Tuning a nanobody against a Clostridium HNH endonuclease

The target, an HNH endonuclease from Clostridium or one domain of it: MSSEIHFCAICGSSYAVEDHHIMFRSQIKPLEKCPYNHIYLCPKHHRDPKEGVHFNAELDAKLKAAFKLQLEKLFTKDTYTLREIRDILKIGNNAVNKLCKNMWTYEGRYKRDDIIRACTSKYIE

The starting nanobody: QVQLQESGGGLVQPGGSLRLSCAASGSDFVLSPIGWYRQPPGKQREWVATIILYDYEVYADSVKGRFAISRDNAKNTVYLQMNDLKPEDTAVYYCNAILGRTQSWGQGTQVTVSS

Here is the predicted structure of the unmutated complex.
């Protein structure tokens, strides 16, 4: 076990840093285990009623936009099988089935833009 | 594995300017957030500035108005423009890149502000 000190990704504080889901579990539960969907935040940027990500729409939007851009880099082909989506997102079989449940398939494959939308669409904007 | 390399450090007089660069290689990922930290002589590493994507910038109070972080859209490079440098800015400057829970550090570049 490594005794690694974690820093807040926003302000560099090492105080009481917690793991935050970029796409909230209440928004897209199938991404809960996706490693790219996590980031460390201090209490100021995680939970503070004024500046925390749950109350700071600009910060939340920037983190979500960065995650979407990350997905665009990960999904380089036009279409994917369900297994390929699972492996790229590093989630479980049940999770990928739920993520893609209502998506159209084209000869048994899923389109890149539909996958990215499924991973990002339940928010905002 | 992501490799980060800082450059642009050196010796400068008080009131002078330097521009640091942090180049990332070996990555097919979007590295964001990216931050600058510094370790002054005999002190612990301290945070300086962070950029999320290309335009969300956060600064430590001690450098606000003097330092500017930016990112080149076409390159995997983040910059720290340091103006009105003071002796207390003397430190080894490190960049740090975040991908999910994983972070990567560069080797550091020395900045010395002295008369």
């Amino acid at each position: 076990m490594s005794s690694e000190i974690h820093f807040c990704a926003i302000c560099g504080s090492s105080y009481a840093v917690e793991d935050h889901h970029i796409m909230f579990r209440s928004q897209i539960k199938p991404l809960e285990k996706c490693p790219y969907n996590h980031i460390y935040l201090c209490p100021k940027h995680h939970r503070d009623p004024k500046e925390g990500v749950h109350f700071n729409a600009e910060l939340d939007a920037k983190l979500k936009a960065a995650f979407k851009l990350q997905l665009e880099k990960l999904f380089t082909k036009d279409t994917y099988t369900l297994r390929e989506i699972r492996d790229i997102l590093k989630i479980g079989n049940n999770a990928v089935n739920k993520l893609c449940k209502n998506m159209w398939t084209y000869e048994g494959r899923y389109k890149r833009d539909d996958i990215i939308r499924a991973c990002t669409s339940k928010y905002i904007e | 594995q992501v490799q980060l390399q800082e450059s642009g450090g050196g010796l400068v007089q008080p009131g002078g300017s330097l521009r640091l660069s942090c180049a990332a290689s070996g990555s097919d990922f979007v590295l964001s957030p990216i931050g600058w930290y510094r370790q002054p002589p005999g002190k612990q590493r301290e945070w300086v500035a962070t950029i999320i994507l290309y335009d969300y910038e956060v600064y430590a109070d001690s450098v606000k108005g003097r330092f500017a972080i930016s990112r080149d859209n076409a390159k995997n490079t983040v910059y720290l423009q340091m103006n009105d440098l003071k002796p207390e800015d003397t430190a080894v400057y490190y960049c740090n890149a975040i991908l999910g829970r994983t972070q990567s550090w560069g080797q550091g570049t020395q900045v010395t502000v002295s008369s």

The site on the target includes a loop from Phe7 to Gly12, a patch around Asp19 and Pro35 to Tyr40, and a helical face from Glu58 to Leu74. Both chains are numbered sequentially, without an antibody scheme. All structures and binding effects here are computed, not measured, and may be mistaken.

Each step alters the working design, the best so far. Changed residues belong to the binder, and the partners they touch belong to the target.

We begin with Arg101Gln in CDR3. The arginine forms a salt bridge with Asp19, hydrogen-bonds to His38 and lies against Tyr40. The variant is predicted to be a worse binder than the working design. Glutamine keeps all three neighbours but offers Asp19 only a hydrogen bond, and binder Ile98 loses Ile39. A shorter, polar side chain may fit this patch less well.

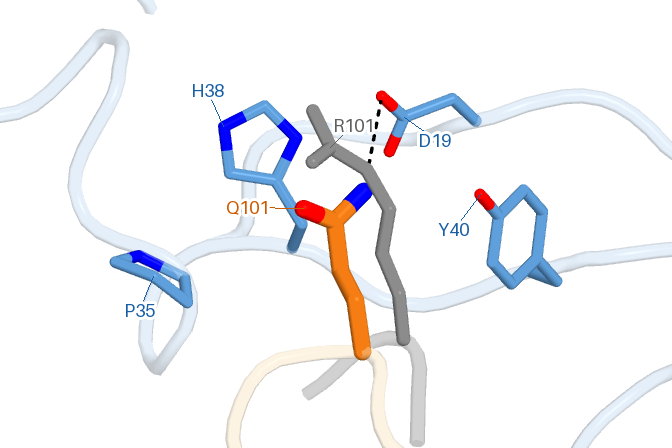
Arg101Gln near target Asp19, His38 and Tyr40, with the old side chain gray, the new one orange and target residues blue. The close-ups each come from a single predicted structure, whose polar contacts are dashed; some don't hold up in repeat predictions, and the text doesn't count them.

Thr50Trp replaces a CDR2 residue that rests on Ile10 and hydrogen-bonds to its backbone. With this change, predicted affinity falls sharply. No reliable binding pose emerges, perhaps because the large ring cannot fit so close to the target loop.

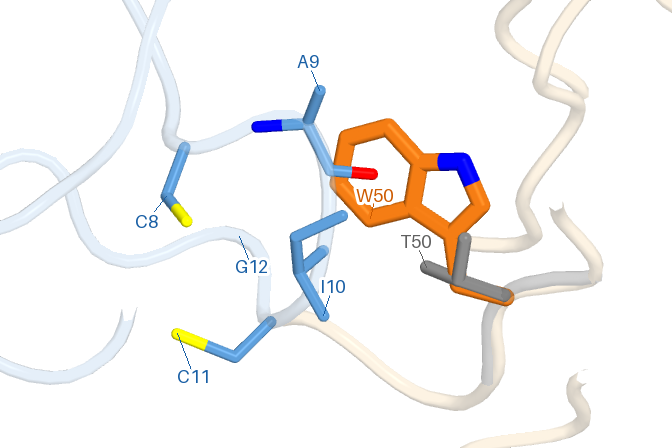
Thr50Trp, laid onto the earlier pose, beside target Cys8 to Gly12.

Ser32Asn alters a CDR1 serine that only grazes Ala66. Once it is made, the nanobody is expected to bind much more loosely. Asparagine finds no steady partner, the pose shifts, and binder Pro33 loses Ile39. The position may have room only for a small side chain.

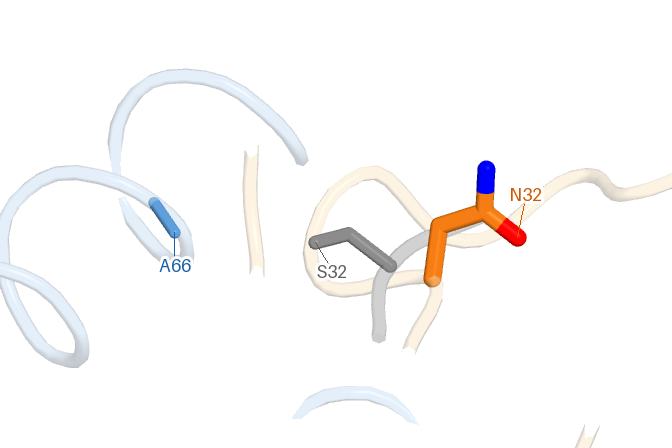
Ser32Asn near target Ala66.

Val30Tyr, Tyr54Glu and Arg101Lys come together. Val30 touches Leu69, Gln70 and Lys73, Tyr54 touches Leu69, and Arg101 pairs with Asp19. The predicted outcome is a gain of affinity, and this becomes the working design. Tyr30 covers Ala66 and Leu69 and keeps the backbone hydrogen bond to Gln70, Glu54 has no steady partner, and Lys101 retains the salt bridge. The new ring may suit the nonpolar helix surface, but no single change can be credited.

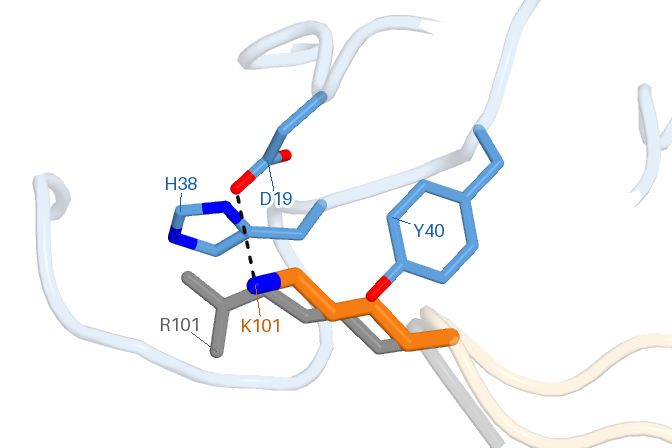
Arg101Lys near target Asp19, His38 and Tyr40.

Pro33Ala trims a CDR1 proline that sits against Ala9 and Ile39. In this variant the modelled interaction is weakened. Alanine scarcely reaches Ala9, suggesting that the proline ring fills a nonpolar space and perhaps steadies its loop.

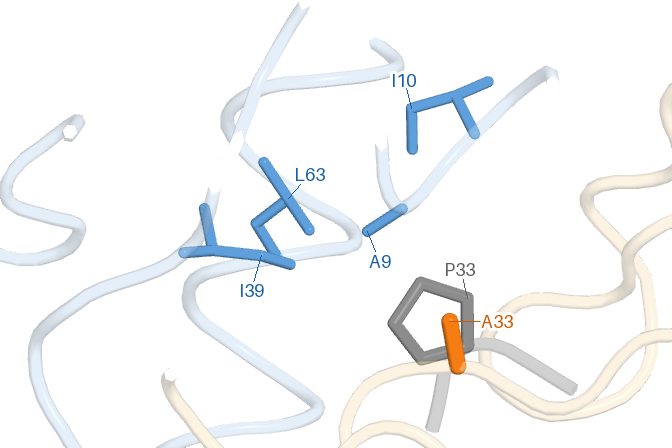
Pro33Ala near target Ala9, Ile10, Ile39 and Leu63.

Next come Tyr30Glu, Ile52Trp and Gly100His. Tyr30 lies on the helix, Ile52 nestles among Ile10, Lys62 and Leu63, and Gly100 skims Pro35, His38 and Ile39. Owing to these changes, the predicted complex weakens greatly. It has no dependable pose. Crowding at 52 or 100, or a charge on the nonpolar surface at 30, could be responsible.

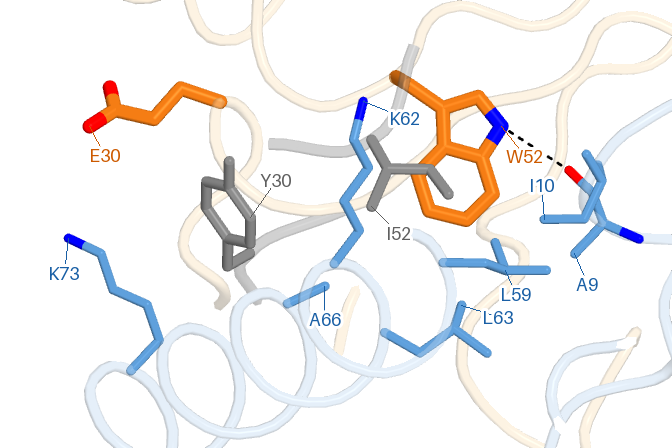
Ile52Trp and Tyr30Glu near target Ile10, Lys62, Leu63, Ala66 and Lys73.

Phe29Tyr, Tyr30Leu and Leu53Phe all face the helix. Phe29 touches Tyr36, Gln70 and Leu74, Tyr30 covers Ala66 and Leu69, and Leu53 meets Lys62, Ala65 and Ala66. The variant is computed to be a poorer binder. Phe53 adds Leu69, but Tyr29 has no steady contact, and Leu30 keeps only Leu69, losing the backbone bond to Gln70. These losses may outweigh the addition.

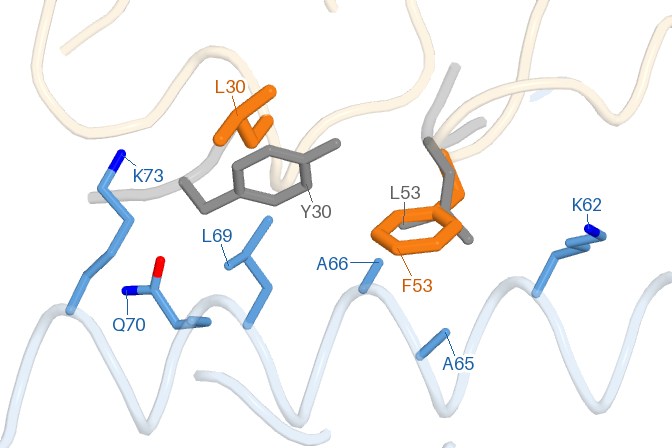
Leu53Phe and Tyr30Leu along the target helix from Lys62 to Lys73.

Leu53Trp changes the same CDR2 leucine, which lies on Lys62, Ala65 and Ala66. Predicted affinity drops steeply. Tryptophan trades Ala65 for Leu63, the pose shifts, and binder Phe29 and Tyr30 lose some helix contacts. The ring probably needs more space than this spot offers.

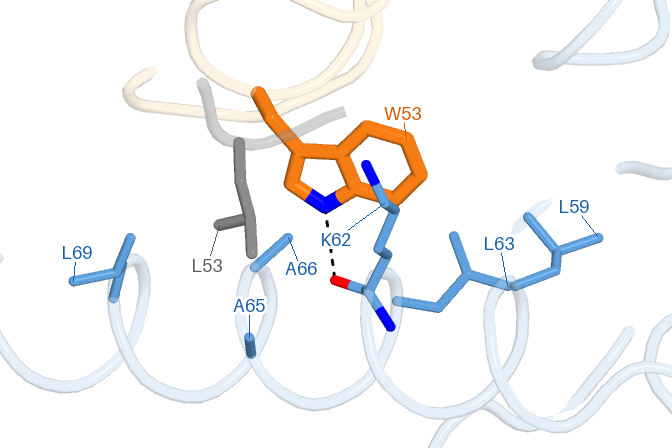
Leu53Trp near target Lys62, Leu63, Ala65 and Ala66.

Ile52Leu reshapes the side chain lodged among Ile10, Lys62 and Leu63. The nanobody is expected to bind about as before, so Ile52 stays. Leucine loses Ile10 but keeps the other two, and its similar size and nonpolar character seem to suffice.

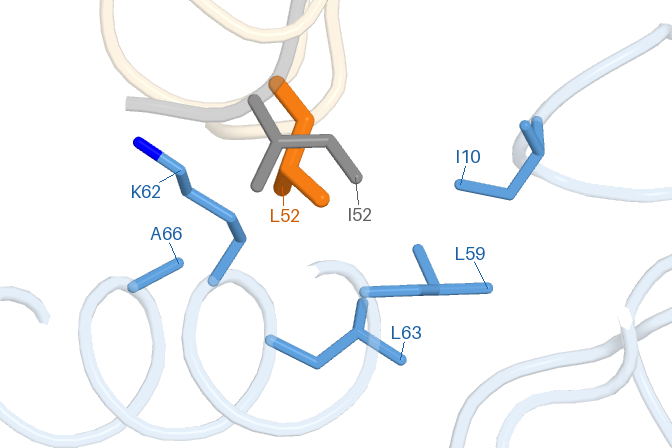
Ile52Leu near target Ile10, Lys62 and Leu63.

Lys101Met replaces the lysine that pairs with Asp19 and rests on His38 and Tyr40. The prediction is essentially no change in affinity, and lysine is kept. Methionine gives up the salt bridge but lies against Pro35, His38 and Tyr40. The charge thus appears dispensable when a long, flexible side chain packs well here.

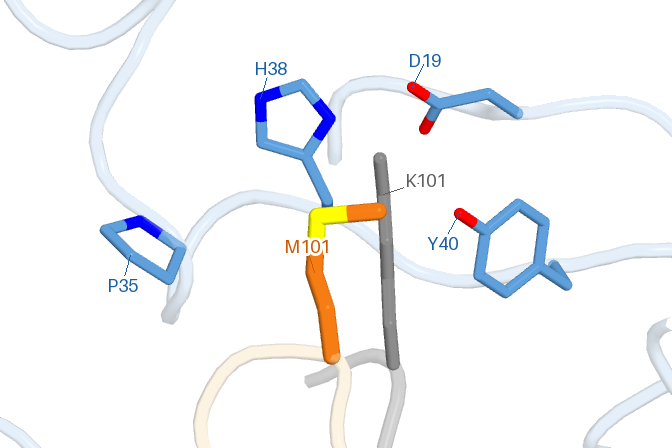
Lys101Met near target Asp19, Pro35, His38 and Tyr40.

Ile52Asp, Leu53Glu and Lys101Ser alter the two CDR2 residues packed around Lys62, along with the partner of Asp19. The modelled interaction is severely weakened. No trustworthy pose is found. Burying acids against Ile10, Leu63 and Ala66 is probably costly even with a lysine nearby, and serine may be too short at 101.

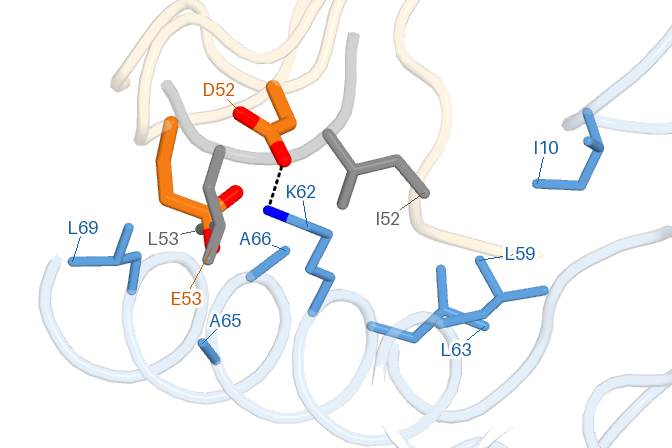
Leu53Glu and Ile52Asp near target Ile10, Lys62, Leu63 and Ala66.

Asp28Tyr, Leu99Ser and Lys101Phe follow. Asp28 brushes Lys73, Leu99 lies on Tyr36 and Gln70, and Lys101 pairs with Asp19. The predicted complex becomes much weaker. Tyr28 gains Gln70 and Lys73, Ser99 hydrogen-bonds to Gln70 but leaves Tyr36, and Phe101 touches the same residues as methionine did. The lost leucine packing is one suspect, though it is not tested alone.

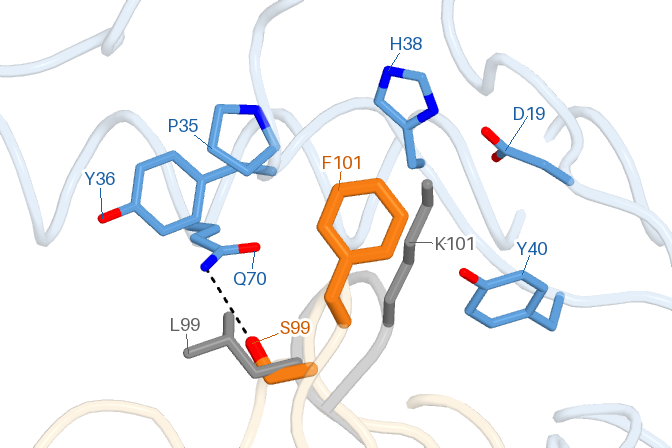
Lys101Phe and Leu99Ser near target Asp19, Tyr36, His38, Tyr40 and Gln70.

Phe29Gly removes the CDR1 ring that touches Tyr36, Gln70 and Leu74. The variant is predicted to be about as good a binder as the working design, which stays in place. Glycine only skims Gln70 and Lys73, while binder Tyr30 gains packing on Gln70. Despite its contacts, the ring seems to contribute little overall.

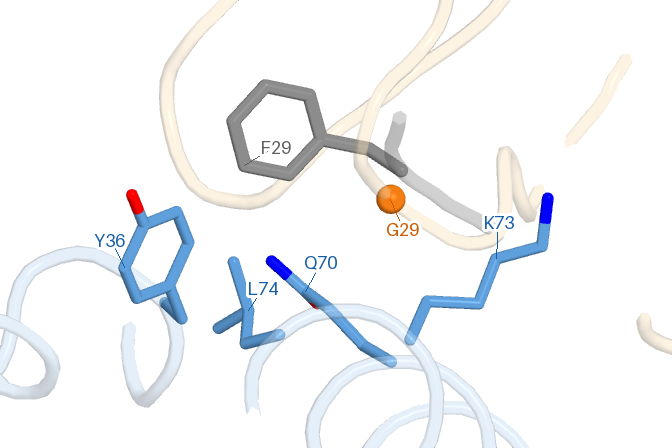
Phe29Gly near target Tyr36, Gln70, Lys73 and Leu74.

Asp28Glu, Phe29His and Ser32Pro all lie in CDR1, where Asp28 brushes Lys73, Phe29 meets Tyr36 and the helix, and Ser32 grazes Ala66. Computed affinity falls a long way. Glu28 and His29 hardly reach Lys73, Pro32 has no steady partner, and binder Tyr30 loses its backbone bond to Gln70. Proline may distort the loop, although the three effects cannot be separated.

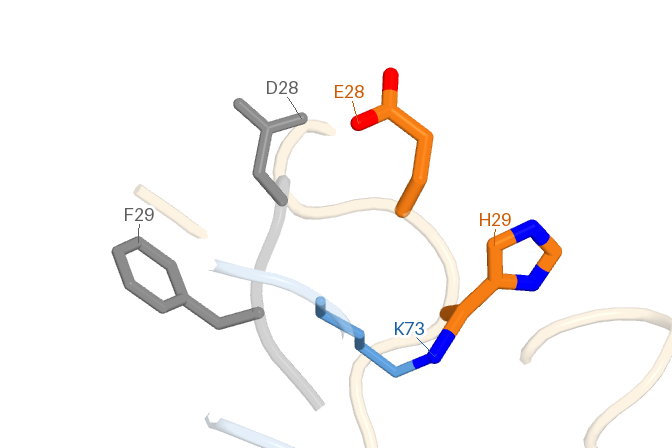
Phe29His and Asp28Glu near target Lys73, with the old binder laid onto the new pose.

Tyr56Glu replaces a CDR2 tyrosine that hydrogen-bonds to Asn56 of the target and covers Glu58, Leu59 and Lys62. The nanobody is expected to bind more loosely. Glutamate forms a salt bridge with Lys62 but sits near the like charge of Glu58. Repulsion and the lost ring contacts probably cost more than the bridge returns.

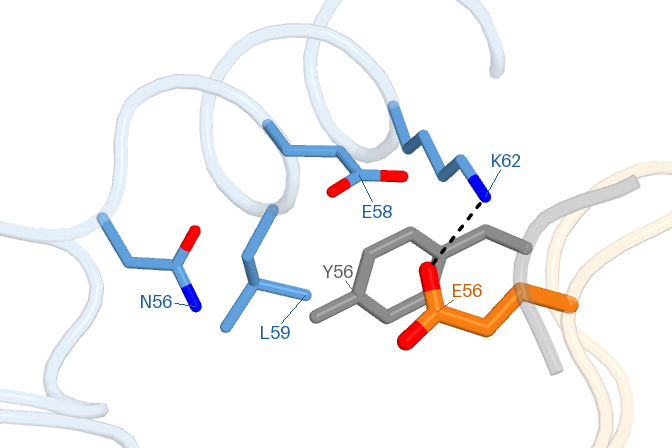
Tyr56Glu near target Asn56, Glu58, Leu59 and Lys62.

Phe29Asn returns to the ring lying against Tyr36, Gln70 and Leu74. The predicted outcome is higher affinity, and the change enters the working design. Asparagine touches and hydrogen-bonds to Gln70, and binder Tyr30 also packs there. Since glycine brought the same Tyr30 contact without a gain, the hydrogen bond between the two amides is the likelier reason.

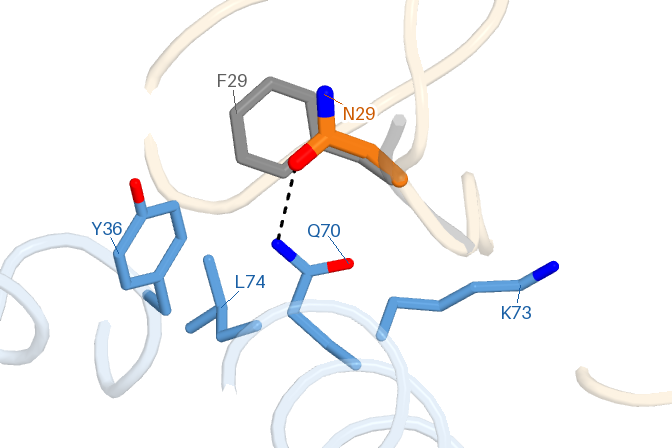
Phe29Asn near target Tyr36, Gln70, Lys73 and Leu74.

Tyr30Phe, Ile98Glu and Lys101Arg are made together. Tyr30 covers Ala66, Leu69 and Gln70, Ile98 rests on Ala9, and Lys101 pairs with Asp19. The modelled interaction is greatly weakened. Phe30 moves to Tyr36 and Gln70, Glu98 hydrogen-bonds to His6, Arg101 makes only glancing contacts, and binder Asn29 loses Gln70. Arginine formed a salt bridge in the starting design, so the other changes are likelier culprits, particularly the charge at a nonpolar contact.

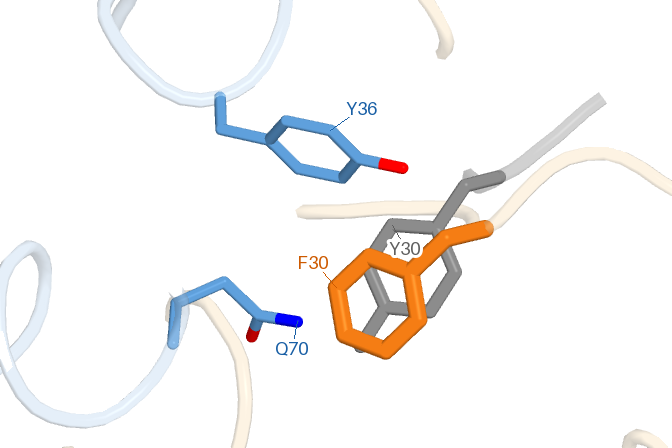
Tyr30Phe near target Tyr36 and Gln70, with the old binder laid onto the new pose.

The best design carries Phe29Asn, Val30Tyr, Tyr54Glu and Arg101Lys. It is predicted to bind far better than the start, with a confidently modelled interface.

Its sequence: QVQLQESGGGLVQPGGSLRLSCAASGSDNYLSPIGWYRQPPGKQREWVATIILEDYEVYADSVKGRFAISRDNAKNTVYLQMNDLKPEDTAVYYCNAILGKTQSWGQGTQVTVSS

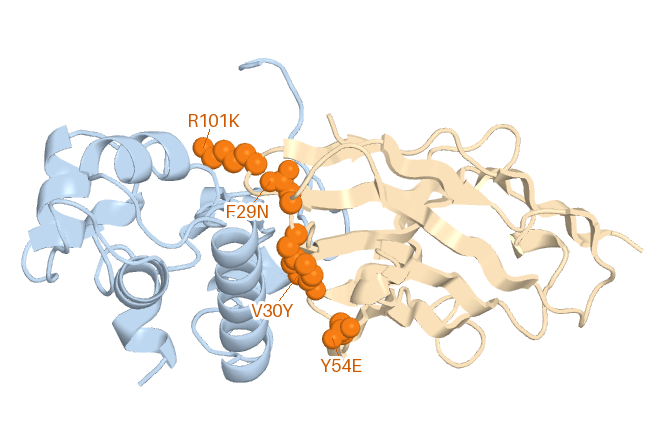
The final complex, with the target pale blue, the binder pale orange and the changed side chains as orange spheres.

For this target, the predictions favor a snug core with polar contacts around it. On the binder, that means Thr50 at the backbone of target Ile10, medium aliphatic side chains at 52 and 53 against the helix, a small residue at 32, and Pro33 over target Ala9 and Ile39. At the edges, they favor Asn29 bonding to target Gln70, Tyr56 across target Glu58 to Lys62, and a long, flexible residue at 101, such as lysine or methionine, along target His38 and Tyr40. Tyr30, Ile98 and Leu99 also look worth keeping, though they were changed only in combinations.

The predictions argue against tryptophan at 50 or 53, an acid beside target Glu58 and, less certainly, bulk at 52 or charges on the nonpolar contacts.